# Shaping an antibody interface on an anti-sigma factor antagonist

The surface covered in this study lay across helices and neighbouring loops of an anti-sigma factor antagonist from Solirubrobacterales. The binder was an antibody Fv, and each candidate was made from the baseline, the best design up to that point. All structures and outcomes came from computation, with none measured in an assay.

Target: MDANPIVLDETAGDVVVVVVEGEHDIYTAPTLRERLDEALGRGGGIVVDLTAATFVDSSVLGALLDARRRAIEAGQGYVVCVGDAVEPGVQRILDITGLVPVLPVLQGREEAITAARSSNGTSE

Starting design: VH: EVTLKESGPALVKPTQTLTLTCTFSGFSLSTMGIAVGWIRQPPGKALEWLANINYKDYKAYNPSLKNRLTISKDTSKNQVVLTMTNMDPVDTATYYCARTDYFIIDVWGQGTMVTVSS VL: DIQMTQSPSSLSASVGDRVTITCLASEDIEVFLAWYQQKPGKAPKLLIYAADKLESGVPSRFSGSGSGTDYTLTISSLQPEDFATYYCQQALIMPWTFGGGTKVEIK

Predicted structure:
């Protein structure tokens, strides 16, 4: 089985959750971009869930920022979330880059779904 | 103190395979987010990134050279090895190894000059 | 690949001058940009990472700015030890790519 899966969870209906598990970098970034493209194609709100991610690098952050830019242009809500305890391999790159307020990053999947739903349909 | 040192031949003939070893100290290649890689600089020219190998043995290569490069590590010896096949005079350059912390190339070795000539 | 275009390719300046070097990326690199200093016969030295963050031990006269595709390295008051070649480098997409360099010479 894939040790580093990227799965679309559509159970929230009008918000798709892109679940990112394990370690991700330049080798897996193309798969992440494909999954984000699928989520954007749904036309609703998007949550990228990093709760189960253990490592991300600049190529992963680049994919997330590209999806953010595309979501804003399309008027789709876009939020990244983390869990209560952020893995060191994720926390470090968020700290170095200063991207927590930019993405934005919220704590908790349910809070992120609510935020993405509330922002969906905004043209700014 | 973090250091990296390149070793290998100073002169290589065209078509031969170059093997360079980077020996480092003051850090572990088992530390999360750490990688070691190679960058070269032809005389009087710009820097060109070649390859990285990270703490989880993930490898990245410059696609313009992908069929010619192999990178490997020996964590117990604090070494990273670059192999480059089918050397040509245009490959004459100073070769640097360097540490990467996530996306930041923060410490460089002093470099080793490799001349490719008959 | 992301192309990095530096300008100028060289400049002459006096001690105390304000020096500005620019770097243009062919695509939005979203602040994943570093600046390096290289003196003759030496390895490059990291000055700035993430566009505007000063590496530890680098003098505060160095600063970085920019976003998107346009980035700038500024030396607020040039010192004798600052005569060197400067390179930008993008770290967003492999292969990581460097600018062509800017040589800062004594006037």
């Amino acid at each position: 089985m894939d040790a580093n899966p990227i799965v679309l969870d559509e159970t929230a209906g009008d918000v798709v959750v892109v679940v990112v598990e394990g370690e991700h970098d330049i080798y897996t970034a193309p798969t992440l971009r494909e999954r984000l493209d699928e989520a954007l194609g749904r036309g609703g709100g998007i949550v990228v869930d990093l709760t189960a991610a253990t490592f991300v690098d600049s190529s992963v952050l680049g994919a997330l920022l590209d999806a953010r830019r595309r979501a804003i242009e399309a008027g789709q809500g876009y939020v990244v979330c983390v869990g209560d305890a952020v893995e060191p391999g994720v926390q470090r790159i968020l700290d170095i880059t200063g991207l927590v307020p930019v993405l934005p990053v919220l704590q908790g999947r349910e809070e992120a779904i609510t935020a993405a739903r509330s922002s969906n349909g905004t043209s700014e | 103190e973090v250091t990296l040192k390149e070793s290998g031949p100073a002169l290589v003939k065209p078509t031969q395979t170059l093997t360079l070893t980077c020996t480092f100290s003051g850090f572990s290649l088992s530390t999360m987010g750490i990688a070691v890689g190679w960058i070269r600089q032809p005389p009087g020219k710009a820097l060109e990134w070649l390859a990285n190998i990270n703490y989880k043995d993930y490898k990245a290569y410059n696609p313009s050279l992908k069929n010619r490069l192999t990178i490997s590590k020996d964590t117990s010896k604090n070494q990273v090895v670059l192999t480059m096949t089918n050397m040509d005079p245009v490959d004459t350059a100073t070769y640097y190894c360097a540490r990467t912390d996530y996306f930041i190339i923060d410490v460089w070795g002093q470099g080793t000059m490799v001349t490719v000539s008959s | 690949d992301i192309q990095m275009t530096q300008s100028p390719s060289s400049l002459s300046a006096s001690v105390g001058d304000r020096v500005t070097i620019t770097c243009l990326a062919s695509e939005d690199i979203e602040v994943f940009l570093a600046w390096y200093q290289q003196k003759p016969g030496k390895a490059p030295k990291l000055l700035i990472y993430a566009a505007d963050k000063l590496e530890s031990g680098v003098p505060s006269r160095f600063s970085g700015s920019g976003s998107g595709t346009d980035y700038t390295l500024t030396i607020s008051s040039l010192q004798p030890e600052d005569f060197a070649t400067y390179y930008c480098q993008q770290a967003l997409i492999m292969p990581w790519t460097f600018g062509g360099g800017t040589k800062v010479e004594i006037k």

H: and L: mark the antibody's heavy and light chains, and unprefixed residues belong to the target. Numbering is sequential along each chain.

## The antibody's binding loops

Candidate 1 combined H:K59V in CDR-H2 with L:A91Y in CDR-L3. The starting design could not be placed reliably on the target, so its contacts were unknown. Relative to this baseline, the pair was predicted to bind worse. No dependable structure emerged to explain why.

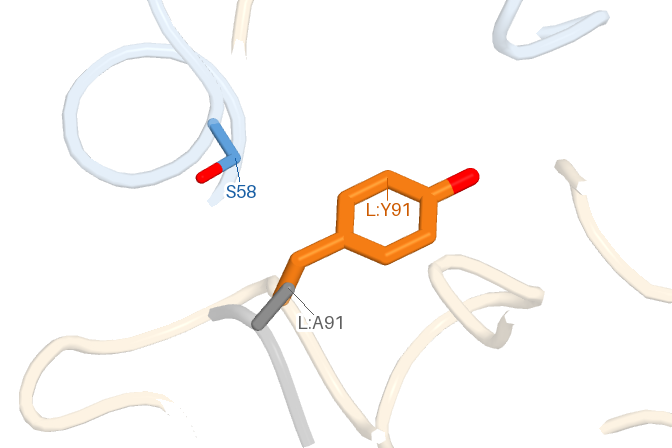
L:A91Y near S58, with the old side chain gray, the new one orange and the target blue. Throughout, dashed lines are the polar contacts of just the one model drawn; the description keeps to bonds found in a majority of the models.

Candidate 2 made a swap in each heavy-chain loop: H:M32V, H:K59E and H:Y102D. It lost on predicted affinity. Its position was also uncertain, so the added negative charges could not be traced to any contact.

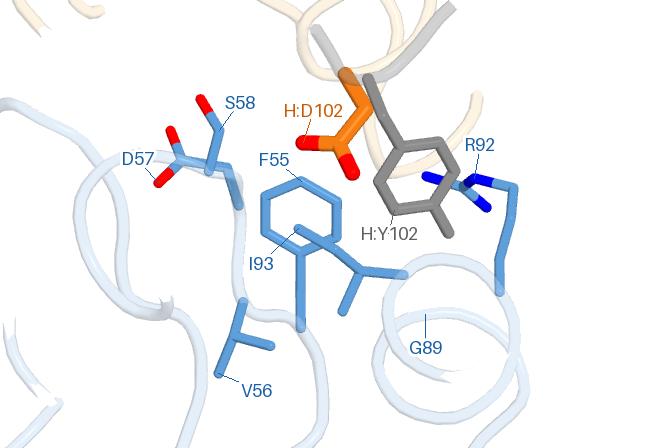
H:Y102D with F55, G89, R92 and I93.

Candidate 3 paired H:F103N in CDR-H3 with L:D28Y in CDR-L1. These left an about equally good binder in the model, still without a clear placement, and the starting design was kept.

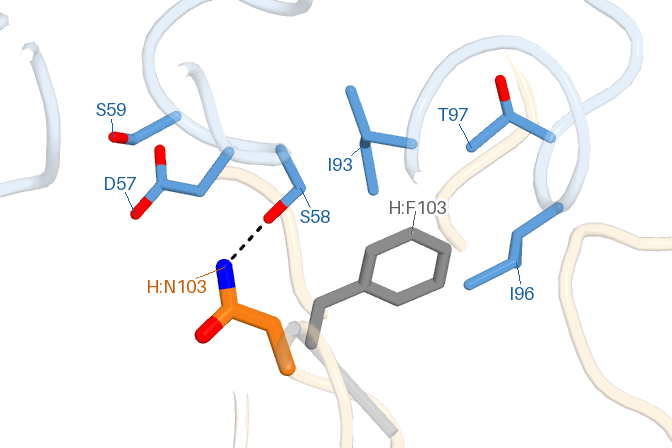
H:F103N with S58, I93, I96 and T97.

Candidate 4 trimmed CDR-H3 through H:Y102F and H:I104A. Its computed hold on the target was looser, again with no reliable contacts to interpret.

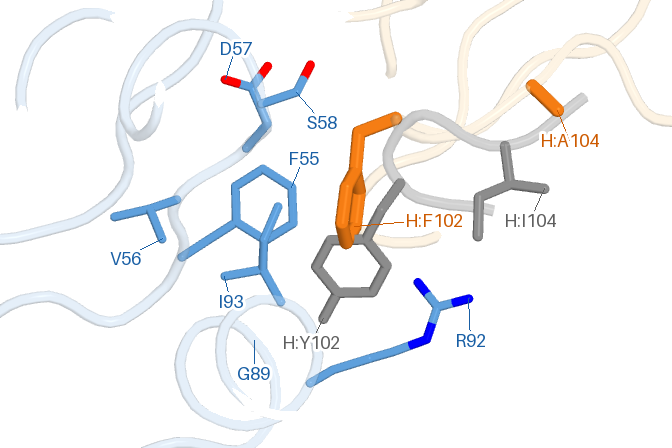
H:Y102F and H:I104A with F55, G89, R92 and I93.

## The target loop from E23 to Y27

Candidate 5 introduced H:Y58R in CDR-H2 and L:D52P in CDR-L2, replacing residues with no known partners. It was predicted to bind far better and became the baseline. The complex was now well defined: H:R58 formed a salt bridge with D25 and lay against Y27, while L:P52 made no lasting contact. Arginine plausibly suited this loop because it can pair with a carboxylate while resting on an aromatic ring, although the proline could have helped indirectly.

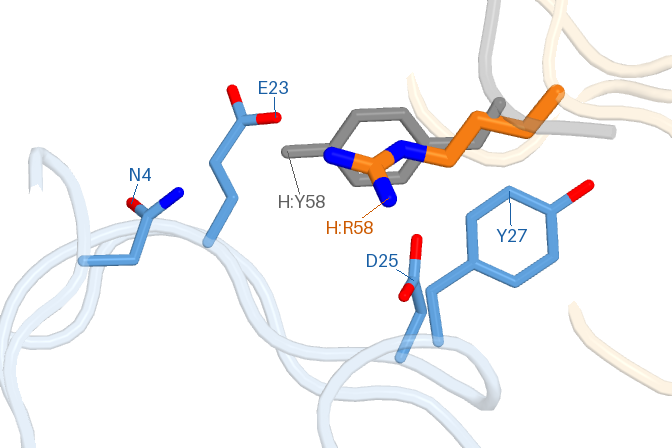
H:Y58R with E23, D25 and Y27.

Candidate 6 carried H:R58F, at the partner of D25 and Y27, and L:L92Y, at a CDR-L3 leucine that grazed S58 and G62. It lost heavily on predicted affinity. H:F58 lay against I26 and Y27, with a backbone hydrogen bond to Y27, and L:Y92 met G62. Losing the arginine's salt bridge, along with the contacts of L:V31 with T97 and L99, may have outweighed new bridges from H:K56 to D25 and L:D28 to R69.

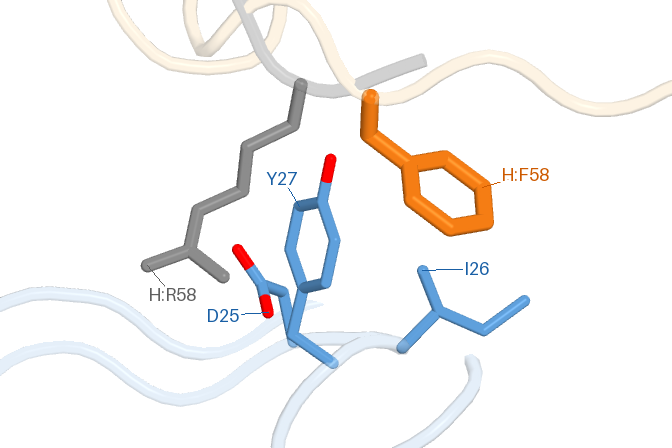
H:R58F with D25, I26 and Y27.

Candidate 7 combined H:M32R, H:R58E and L:E30Y. The methionine had touched F55, the arginine D25 and Y27, and the glutamate L65. The swaps left a weaker predicted binder. H:R32 kept F55, bridged to E23 and hydrogen-bonded to the T54 backbone, while L:Y30 stayed on L65. H:E58, however, put a negative charge beside D25, a likely penalty even though H:K56 now paired with that aspartate.

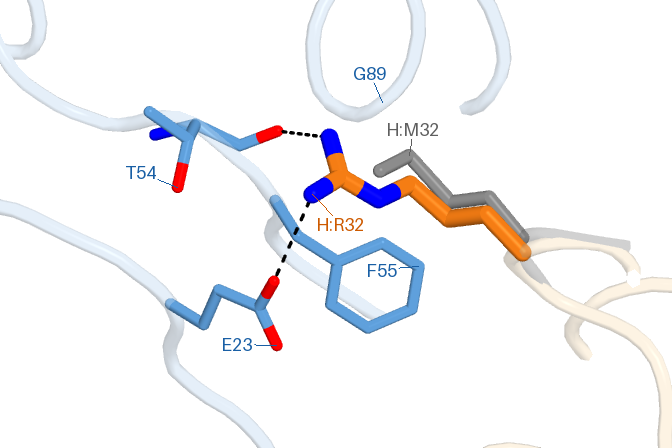
H:M32R with E23, T54 and F55.

Candidate 8 repeated H:R58E and L:E30Y, leaving H:M32 in place. Its modelled hold was also looser than the baseline's. L:Y30 added a hydrogen bond to D66, but H:E58 again sat near D25. The loss therefore did not require H:M32R, and repulsion remained the likely cause.

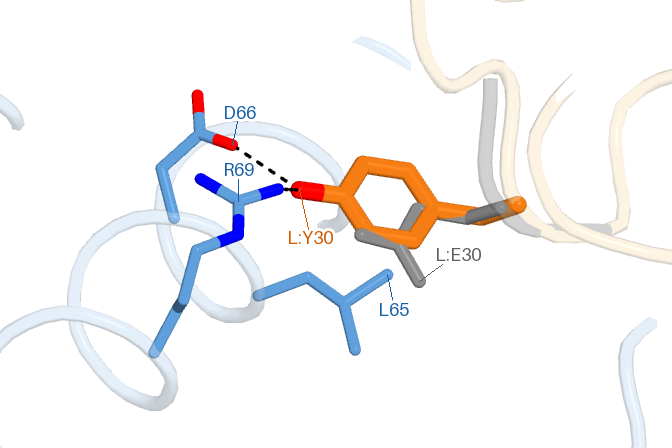
L:E30Y with L65, D66 and R69.

## Around F55 and the adjoining helices

Candidate 9 introduced H:Y55N and H:Y102R. Both tyrosines had touched F55, and H:Y102 had also contacted G89, R92 and I93, hydrogen-bonding to the G89 backbone. Binding was predicted to be worse. H:N55 had no stable partner, and H:R102 kept only F55 and the like-charged R92. Lost aromatic packing and repulsion probably outweighed the hydrogen bonds that CDR-H2 gained to E23 and D25.

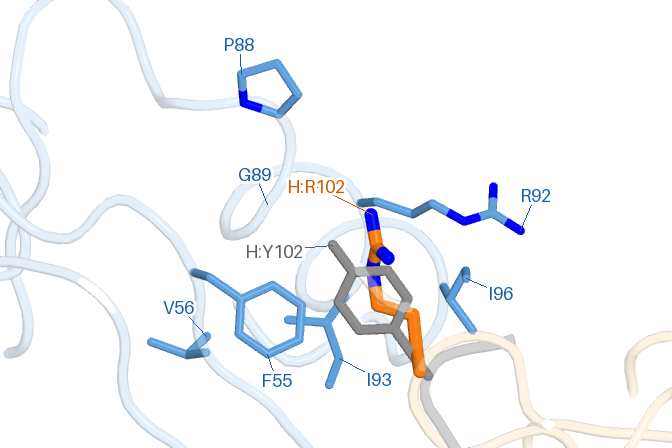
H:Y102R with F55, G89, R92 and I93.

Candidate 10 paired H:G33R, at a glycine that brushed F55, with L:F32M, at a ring set against S58, L61 and T97. It lost by a wide margin on computed affinity and could no longer be placed with confidence. Crowding by the arginine or loss of the ring could have been responsible.

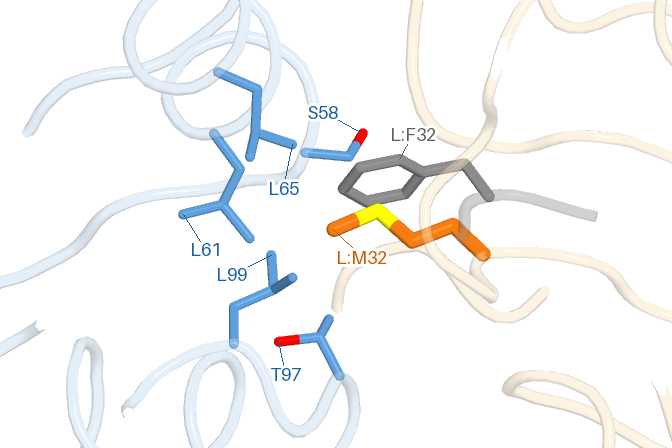
L:F32M with S58, L61 and T97.

Candidate 11 changed CDR-H2 through H:Y55R, H:K56T and H:R58Y. The tyrosine had touched F55, while the lysine and arginine had bridged to E23 and D25, respectively. The result was a weaker binder in the prediction. H:R55 took over the bridge to E23, which H:T56 only skimmed, and H:Y58 lay against I26 and Y27. Giving up the bridge to D25 was a plausible cost.

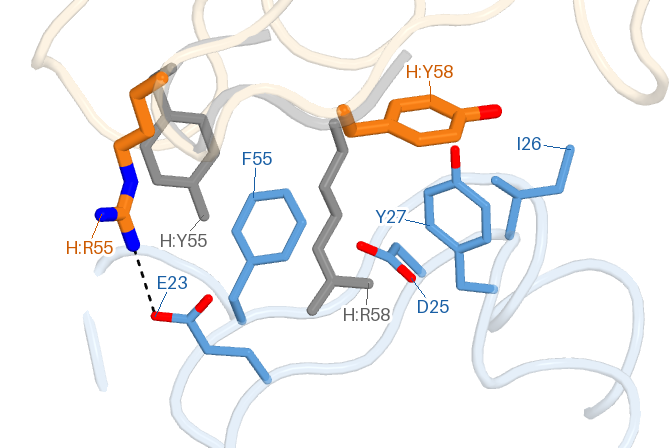
H:R58Y and H:Y55R with E23, D25, Y27 and F55.

Candidate 12 combined L:E30Y with L:M94Y, at residues touching L65 and I26, respectively. Its predicted hold was firmer, and both swaps entered the baseline. Each tyrosine kept its predecessor's partner, perhaps covering that hydrophobic side chain more fully. Neither was tested alone, but the result suggested that H:R58E had been the liability in candidate 8.

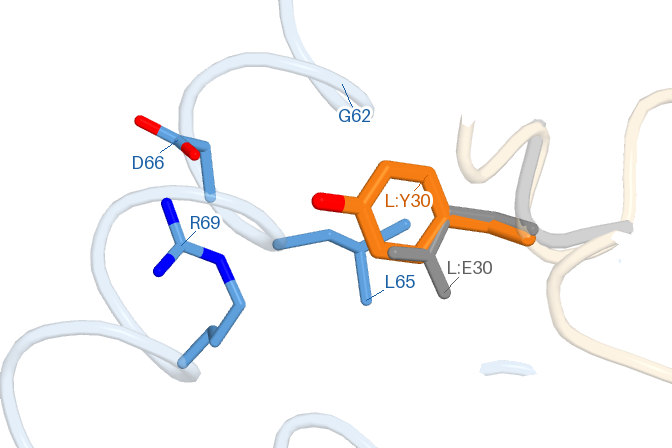
L:E30Y with G62, L65, D66 and R69.

## The helical face and its borders

Candidate 13 carried H:G33S, beside F55, and H:F103R, at a ring nestled among S58, I93, I96 and T97. The swaps left a far weaker predicted binder with no reliable placement. Putting a charge into this largely nonpolar patch was a likely cause, although the serine could also have contributed.

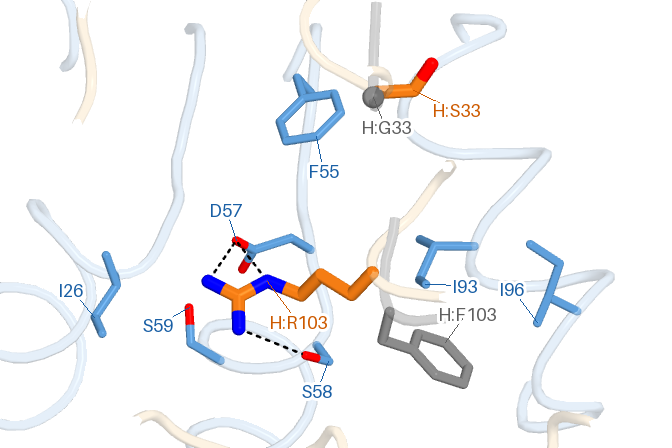
H:F103R and H:G33S with F55, S58, I93 and I96.

Candidate 14 made the swaps H:R58K, facing D25 and Y27, and L:Y30L, facing L65. Its modelled hold was far looser. Yet the lysine preserved the salt bridge and the Y27 contact, and the leucine touched G62 and L65, so these contacts did not explain the loss. L:V31 did leave T97 and L99, hinting at a poorer light-chain fit.

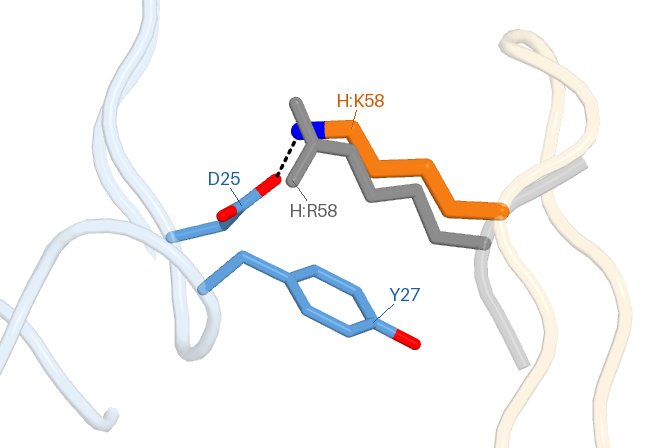
H:R58K with D25 and Y27.

Candidate 15 combined H:G33I, H:K59M and H:Y102M. The glycine had grazed F55, the lysine's backbone had bonded to Y27, and the tyrosine had engaged F55, G89, R92 and I93. It was predicted to bind far worse. The antibody shifted, with H:I33 meeting P88 and H:M59 keeping the backbone bond, while H:M102 lost I93 and the hydrogen bond to G89. Added bulk at the glycine and removal of the ring may both have disturbed the fit.

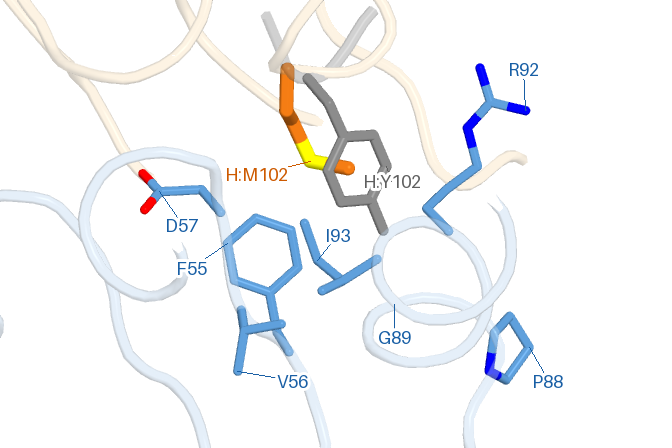
H:Y102M with F55, G89, R92 and I93.

Candidate 16 paired H:R58I, at the contact with D25 and Y27, with L:F32Y, at the contact with S58, L61 and T97. It lost badly on predicted affinity. H:I58 kept its neighbours but could form no salt bridge, and L:Y32 no longer touched L61. Other light-chain contacts with I96 and L99 also disappeared. The missing charge, an ill-fitting hydroxyl or both could have been to blame.

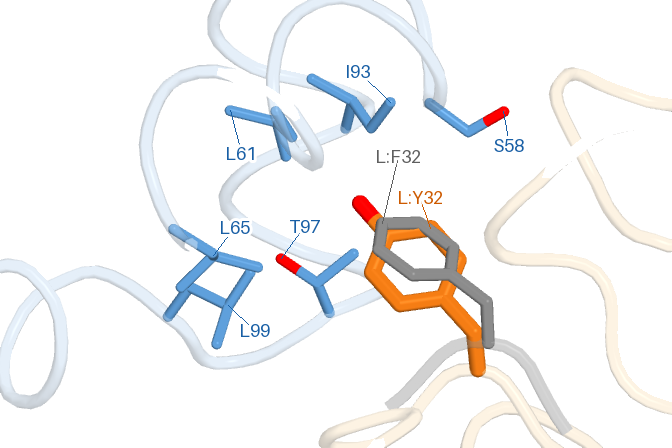
L:F32Y with S58, L61 and T97.

Candidate 17 introduced H:A35R, H:D101Y and L:I93S. Of the old residues, only H:D101 had a stable contact, a salt bridge with R92. The swaps left a stronger predicted binder and were kept. H:R35 bridged to D25, and H:Y101 hydrogen-bonded to R92 while lying against it and I96. L:S93 found no lasting partner. Together with a new bond from H:Y55 to E23, these gains apparently outweighed losses that included the bond from H:Y102 to G89, though no single swap could be credited.

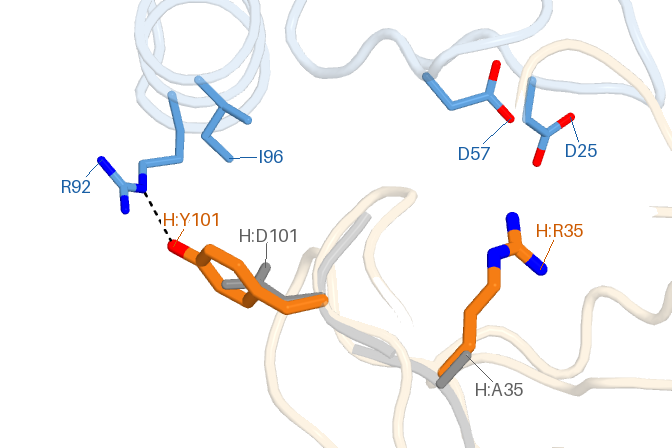
H:D101Y and H:A35R with D25, R92 and I96.

## The interface as a whole

Candidate 17 was the best design overall and was predicted to bind far better than the start. It carried H:A35R, H:Y58R, H:D101Y, L:E30Y, L:D52P, L:I93S and L:M94Y.

Final design: VH: EVTLKESGPALVKPTQTLTLTCTFSGFSLSTMGIRVGWIRQPPGKALEWLANINYKDRKAYNPSLKNRLTISKDTSKNQVVLTMTNMDPVDTATYYCARTYYFIIDVWGQGTMVTVSS VL: DIQMTQSPSSLSASVGDRVTITCLASEDIYVFLAWYQQKPGKAPKLLIYAAPKLESGVPSRFSGSGSGTDYTLTISSLQPEDFATYYCQQALSYPWTFGGGTKVEIK

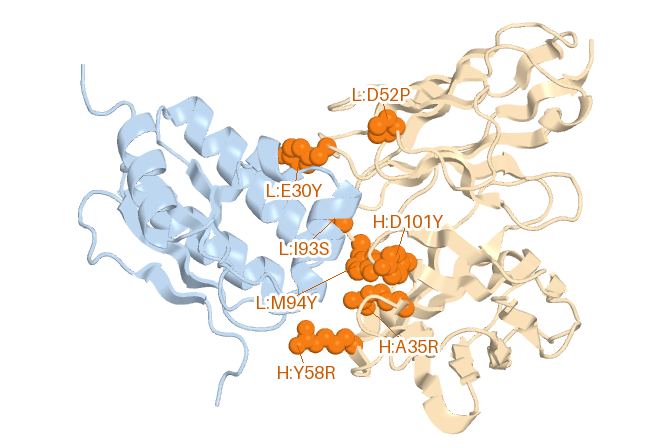
The final complex, with the target pale blue, the binder pale orange and side chains that differ from the start as orange spheres.

At the acidic loop, the predictions favored positive side chains: H:R35 and H:R58 at D25, and H:K56 at E23. Every candidate that replaced H:R58 fared worse, even with lysine, although each also carried another swap.

On the nonpolar surfaces, they favored aromatic rings: H:Y101, H:Y102 and H:F103 across F55 and the helix bearing I93 and I96, L:F32 at L61 and T97, L:Y30 at L65, and L:Y94 at I26.

With the caution that swaps were always tested in groups, the predictions argued against an acid beside D25, arginine at H:102 or H:103, any enlargement of H:G33, and even conservative changes to H:Y102 or L:F32.